Designing a nanobody against the repressor YtrA

A glutamate on a helix of the target is the landmark of this site, which also takes in the loop at the very start of the chain. The target is YtrA, an HTH-type transcriptional repressor from Clostridium, and the binder is a nanobody. All structures and binding outcomes here come from a predictive model, not from measurement.

Target sequence: MFLRIDLESEEPIYLQIRNEVIKGIAKGEIVEGDELPSVRALAEEIGVNMHTVNKSYALLKEDGYVRMDRRKGAVISFSLDDSNRKFRRNMEKDMELMVAQCINRGISEEEAKKNIEELFKKFNS

Starting nanobody: QLQLVESGGGLVQAGGSMRLSCAASRNPDLTYMGWHRQAPGKQRELVAKIGRYVINYADSVKGRFTISRDNTKNTVYLQMNSLKVEDTAVYYCAASTSPPAEPYWGQGTQVTVSS

Residues are numbered sequentially along each chain, without an antibody numbering scheme. The glutamate is target E45, and at the start the binder meets it with Y32 in CDR1 and with R52, Y53 and V54 in CDR2. Binder Y53 and I55 also hydrogen-bond, backbone to backbone, with the target's N-terminal loop. Each variant is built on, and compared with, the current lead, meaning the best design so far.

1. Binder N56 in CDR2 only grazes target I5 and D6, so what does N56I do? The change is predicted to boost binding, and this variant becomes the current lead. I56 rests against target I5 and L7, and a hydrophobic side chain probably suits these nonpolar neighbours better than an amide does. Elsewhere, binder framework residue D59 comes into contact with target E8, while binder Y32 loses both its packing and its hydrogen bond with target E45.

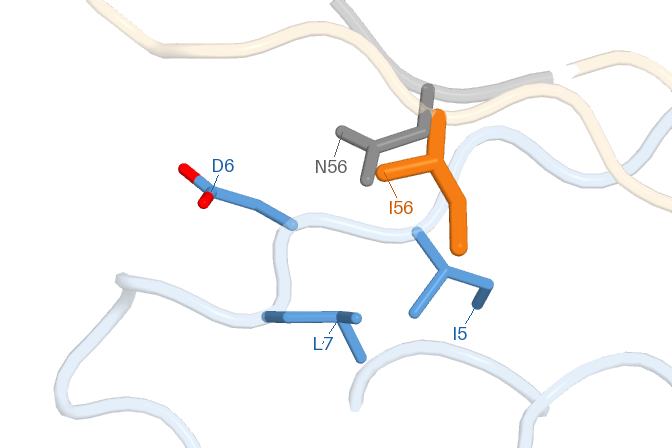
N56I beside target I5, D6 and L7, with the old side chain in gray, the new one in orange and the target's residues in blue. Dashes in these pictures mark polar contacts in a single prediction; the description keeps to bonds found in a majority of the models.

2. What follows from G51V, at a CDR2 glycine that lies just within reach of target F2 and E45? By the model, the variant is far less likely to bind, so G51 stays. The nanobody can no longer be placed on the target with confidence, which leaves no new contacts to inspect. A branched side chain may crowd this spot, or the loop may need a backbone shape that glycine adopts more easily.

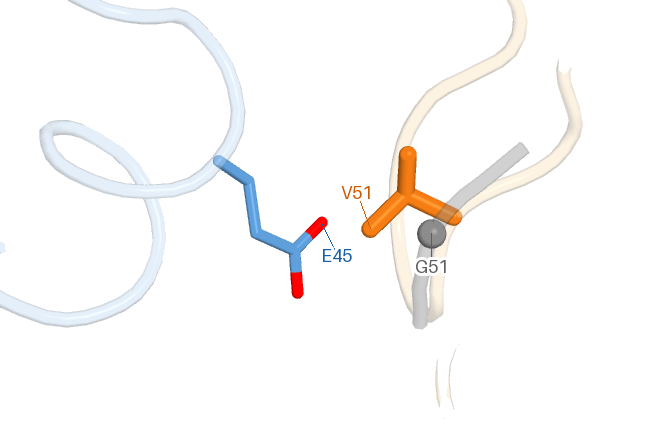
G51V shown with target E45.

3. Binder Y53 lies against target P37 and E45, and its backbone hydrogen-bonds to L3 and E45. Does removing its hydroxyl with Y53F matter? Predicted binding is about the same, and the current lead keeps tyrosine. F53 makes the same contacts, which suggests that the ring and backbone do the work and the hydroxyl adds little.

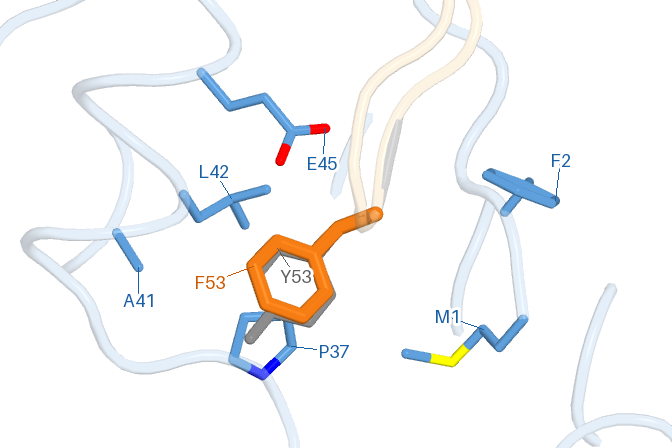
Y53F among target F2, P37, A41, L42 and E45.

4. How does V54Y fare, given that binder V54 nestles against target I5, E45 and I46 and hydrogen-bonds to E45 through its backbone? It is predicted to diminish binding greatly and is dropped. No reliable arrangement of the complex emerges. Valine sits where the target's N-terminal loop meets the helix, and a tyrosine ring is probably too large for that space.

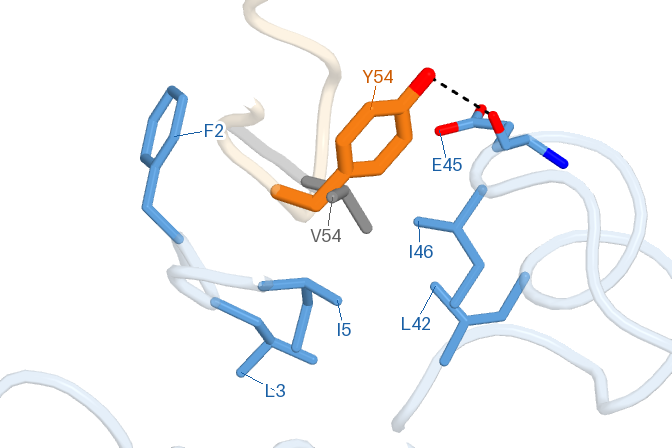
V54Y with target L3, I5, L42, E45 and I46.

5. Binder G51 makes only glancing contact with target F2 and E45; what if G51S puts a small polar side chain there? The variant is less likely to bind, by the model, and glycine is retained. S51 touches target E45 and hydrogen-bonds to it, but the backbone of binder R52 loses its own bond to that glutamate. Taken with the valine result, this suggests that a side chain here disturbs the loop's fit, even when it makes a contact of its own.

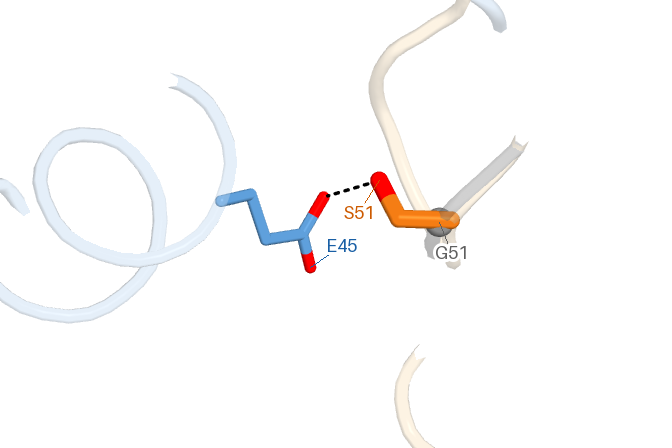
G51S next to target E45.

6. Binder Y57 in CDR2 scarcely reaches target R4. What comes of making it acidic with Y57E? The model predicts a boost in binding, and E57 joins I56 in the current lead. The glutamate forms a salt bridge with target R4. The likely gain comes from replacing a ring that did little at the interface with a charge that complements the arginine.

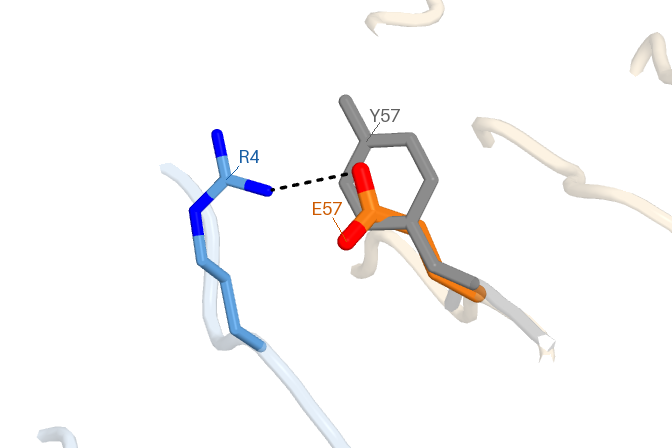
Y57E alongside target R4.

7. What is the effect of R52S, which removes a positive charge from a binder residue whose backbone hydrogen-bonds to target E45? Predicted binding hardly moves, and R52 remains. Serine makes the same backbone bond. Although arginine looks like a natural partner for glutamate, its side chain seems to contribute little here.

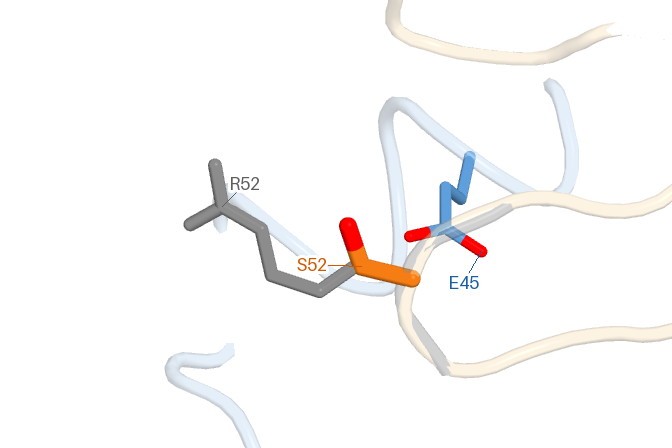
R52S shown with target E45.

8. Binder V54 contacts target I5, E45 and I46, with a backbone bond to E45. What happens when V54T swaps one of its methyl groups for a hydroxyl? By the model, the variant is about as likely to bind as the current lead, which keeps valine. T54 holds on to the backbone bond and the I46 contact, and it trades the packing against I5 and E45 for an added hydrogen bond to E45. Threonine has nearly the shape of valine, and the polar gain may offset the nonpolar loss.

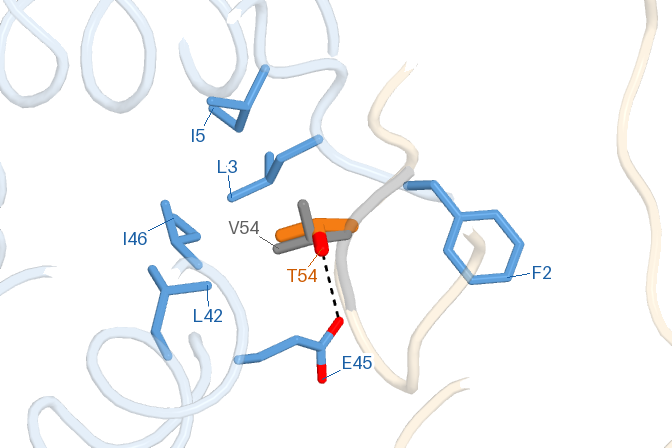
V54T among target L3, I5, L42, E45 and I46.

9. With E57 now in the binder, how does V54Y play out at the valine that touches target I5, E45 and I46? Binding is again predicted to diminish sharply, and the change is discarded. The model finds no convincing way to seat the nanobody. A salt bridge farther along CDR2 presumably does nothing to make room for the ring.

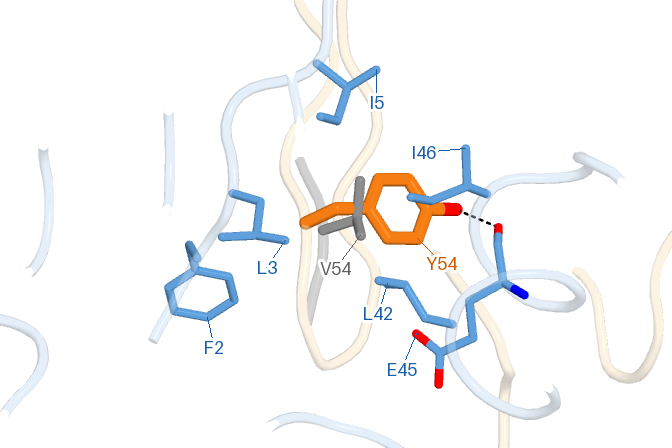
V54Y surrounded by target F2, L3, I5, L42, E45 and I46.

10. Binder V54 sits against the acidic E45 of the target as well as I5 and I46, so what does a positive charge from V54K bring? The variant is far less likely to bind, by the model, and V54 stays. There is no dependable structure from which to read contacts. Lysine is probably too long, and its charge would be costly to bury among hydrophobic residues even with a glutamate nearby.

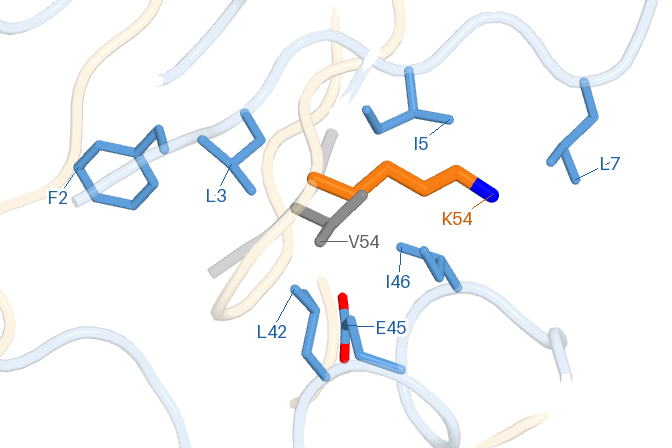
V54K with target L3, I5, L7, L42, E45 and I46.

11. Binder I55 leans on target F2 and R4 while its backbone pairs with those of L3 and I5. Does trimming it by a carbon with I55V make a difference? The prediction is essentially unchanged, and the current lead keeps isoleucine. V55 preserves the packing and the backbone pairing. Both residues are β-branched and suit an extended chain, which may be what this position mainly needs.

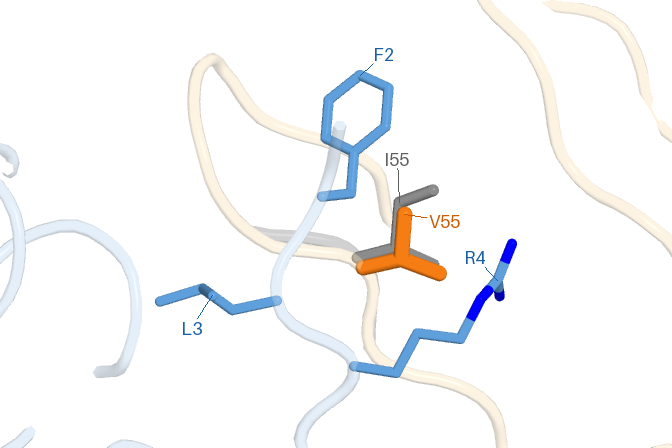
I55V beside target F2, L3 and R4.

12. In the current lead, binder Y32 in CDR1 has no consistent contact with the target. What does Y32T do? It is predicted to boost binding by a large margin, and T32 is carried forward with I56 and E57. The threonine settles against target E45. A compact side chain may fit beside the glutamate more readily than a bulky ring, though this modest contact does not fully explain so large a gain.

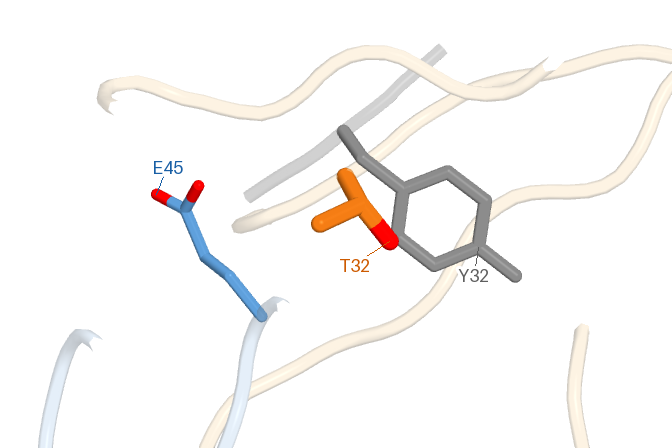
Y32T shown with target E45.

13. The ring of binder Y53 meets target P37 and E45, and its backbone bonds to L3 and E45; how does Y53R compare? The model makes this variant less likely to bind, so tyrosine stays. R53 keeps the backbone bonds and the P37 contact, but it no longer packs against E45 and forms no salt bridge in return. Since phenylalanine serves about as well as tyrosine, a flat aromatic surface appears to be worth more here than a positive charge.

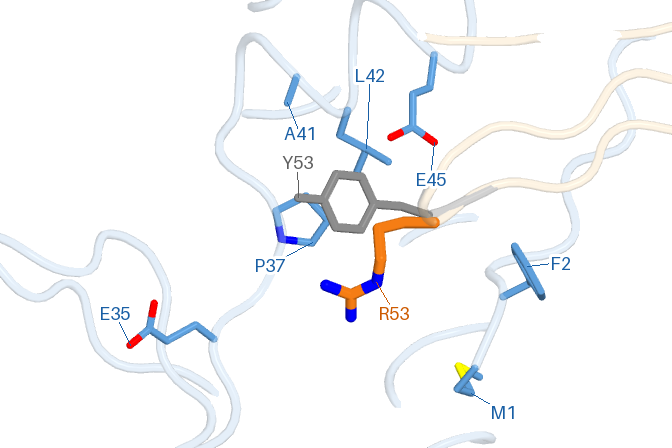
Y53R among target F2, E35, P37, A41, L42 and E45.

14. Binder T32 now rests against target E45. What if T32D substitutes another short, polar residue? The change is predicted to diminish binding and is not kept. D32 has no stable contact with the target, and binder I56 loses its contact with target I5. Repulsion between the aspartate and E45 is a plausible cause, perhaps shifting the nanobody enough to be felt in CDR2.

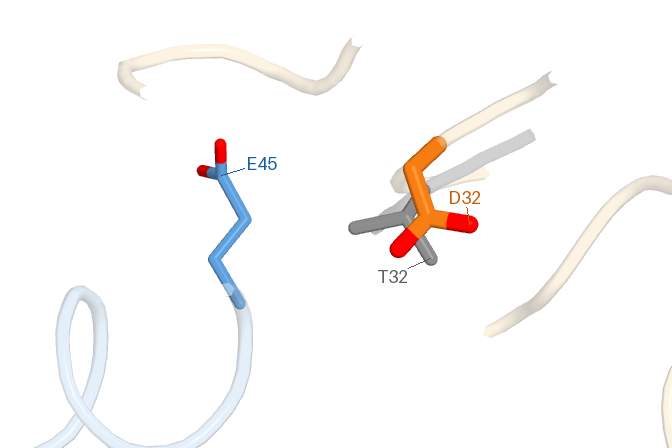
T32D drawn with target E45.

15. What about R52N, which puts a neutral amide on the binder residue that holds target E45 through its backbone? Modelled binding stays about level, and the current lead keeps R52. N52 makes the same hydrogen bond. With arginine, serine and asparagine all behaving alike, this position seems to act through its main chain.

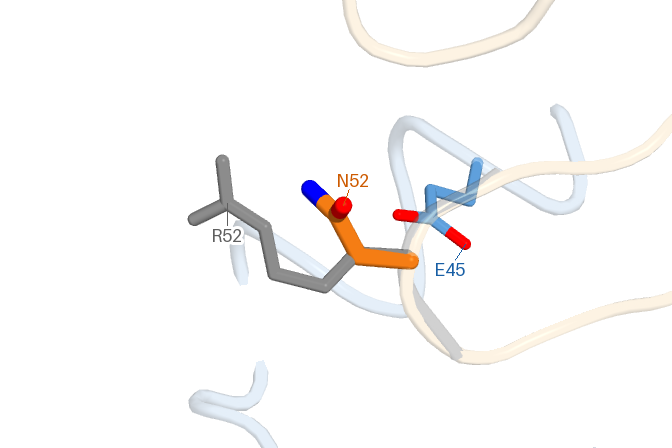
R52N next to target E45.

16. Binder A58 in CDR2 just brushes target E8, so what does the larger side chain of A58F achieve? By the model, the variant is much less likely to bind, and alanine is retained. F58 does pack against target E8, but binder D59 loses its packing there and binder I56 comes away from target I5. The ring may wedge this end of the interface apart, and an acidic residue is a poor partner for so much hydrophobic surface.

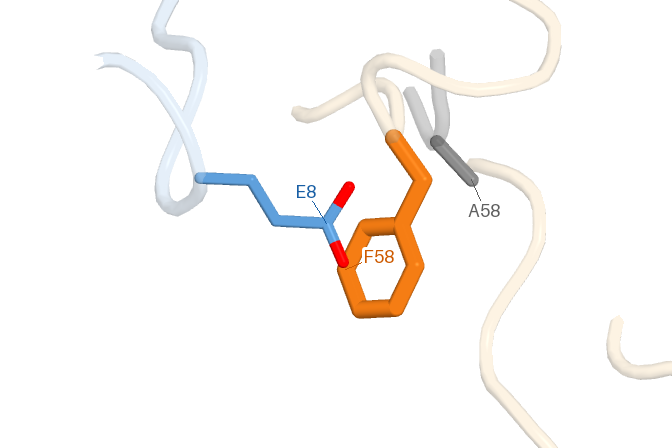
A58F alongside target E8.

17. Binder V54 still touches target I5, E45 and I46, with its backbone bonded to E45. How does V54Y fare now that the binder carries T32? Once more it is predicted to diminish binding severely, and valine stays. The model again gives no trustworthy placement. The same result in three backgrounds points to a local shortage of space that changes elsewhere do not relieve.

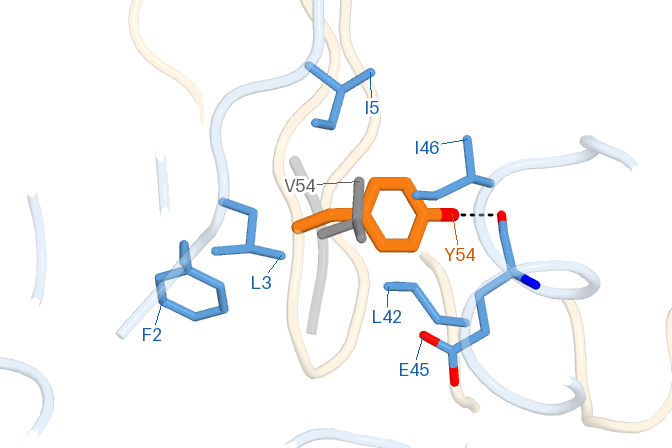
V54Y amid target F2, L3, I5, L42, E45 and I46.

The best design overall is Y32T+N56I+Y57E. By the model, it is far more likely to bind than the starting nanobody, and its interface is predicted with confidence.

Final nanobody: QLQLVESGGGLVQAGGSMRLSCAASRNPDLTTMGWHRQAPGKQRELVAKIGRYVIIEADSVKGRFTISRDNTKNTVYLQMNSLKVEDTAVYYCAASTSPPAEPYWGQGTQVTVSS

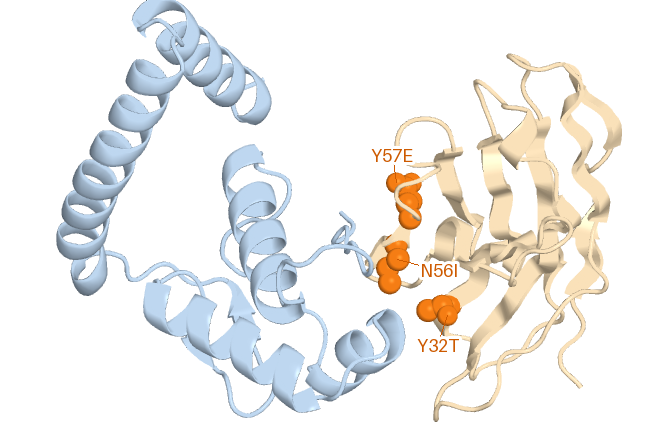
The whole final complex, with the target in pale blue, the binder in pale orange and the side chains of Y32T+N56I+Y57E as orange spheres.

The predictions favor a binder whose CDR2 backbone pairs with target L3 and I5, through positions 53 and 55, and hydrogen-bonds to target E45, through positions 52 to 54. On that backbone they favor glycine at 51, an aromatic ring at 53, a small β-branched residue at 54, and isoleucine or valine at 55, while 52 accepts each polar residue tried. The predicted gains come from a hydrophobic side chain at 56 against target I5 and L7, an acid at 57 facing target R4 and, most of all, a compact, uncharged threonine at 32 beside target E45. In the final model, binder I50 also touches target F2, D59 meets target E8, K62 forms a salt bridge with target D6, and S98 and P100 engage target E44, though no variant tests these positions.

The changes to avoid, by the model, are a side chain at binder position 51, a large or charged residue at 54, a bulky ring at 58 and an acid at 32. Placing a positive charge at 53 or 54 is also predicted to diminish binding, so around target E45 a close fit appears to count for more than an opposite charge.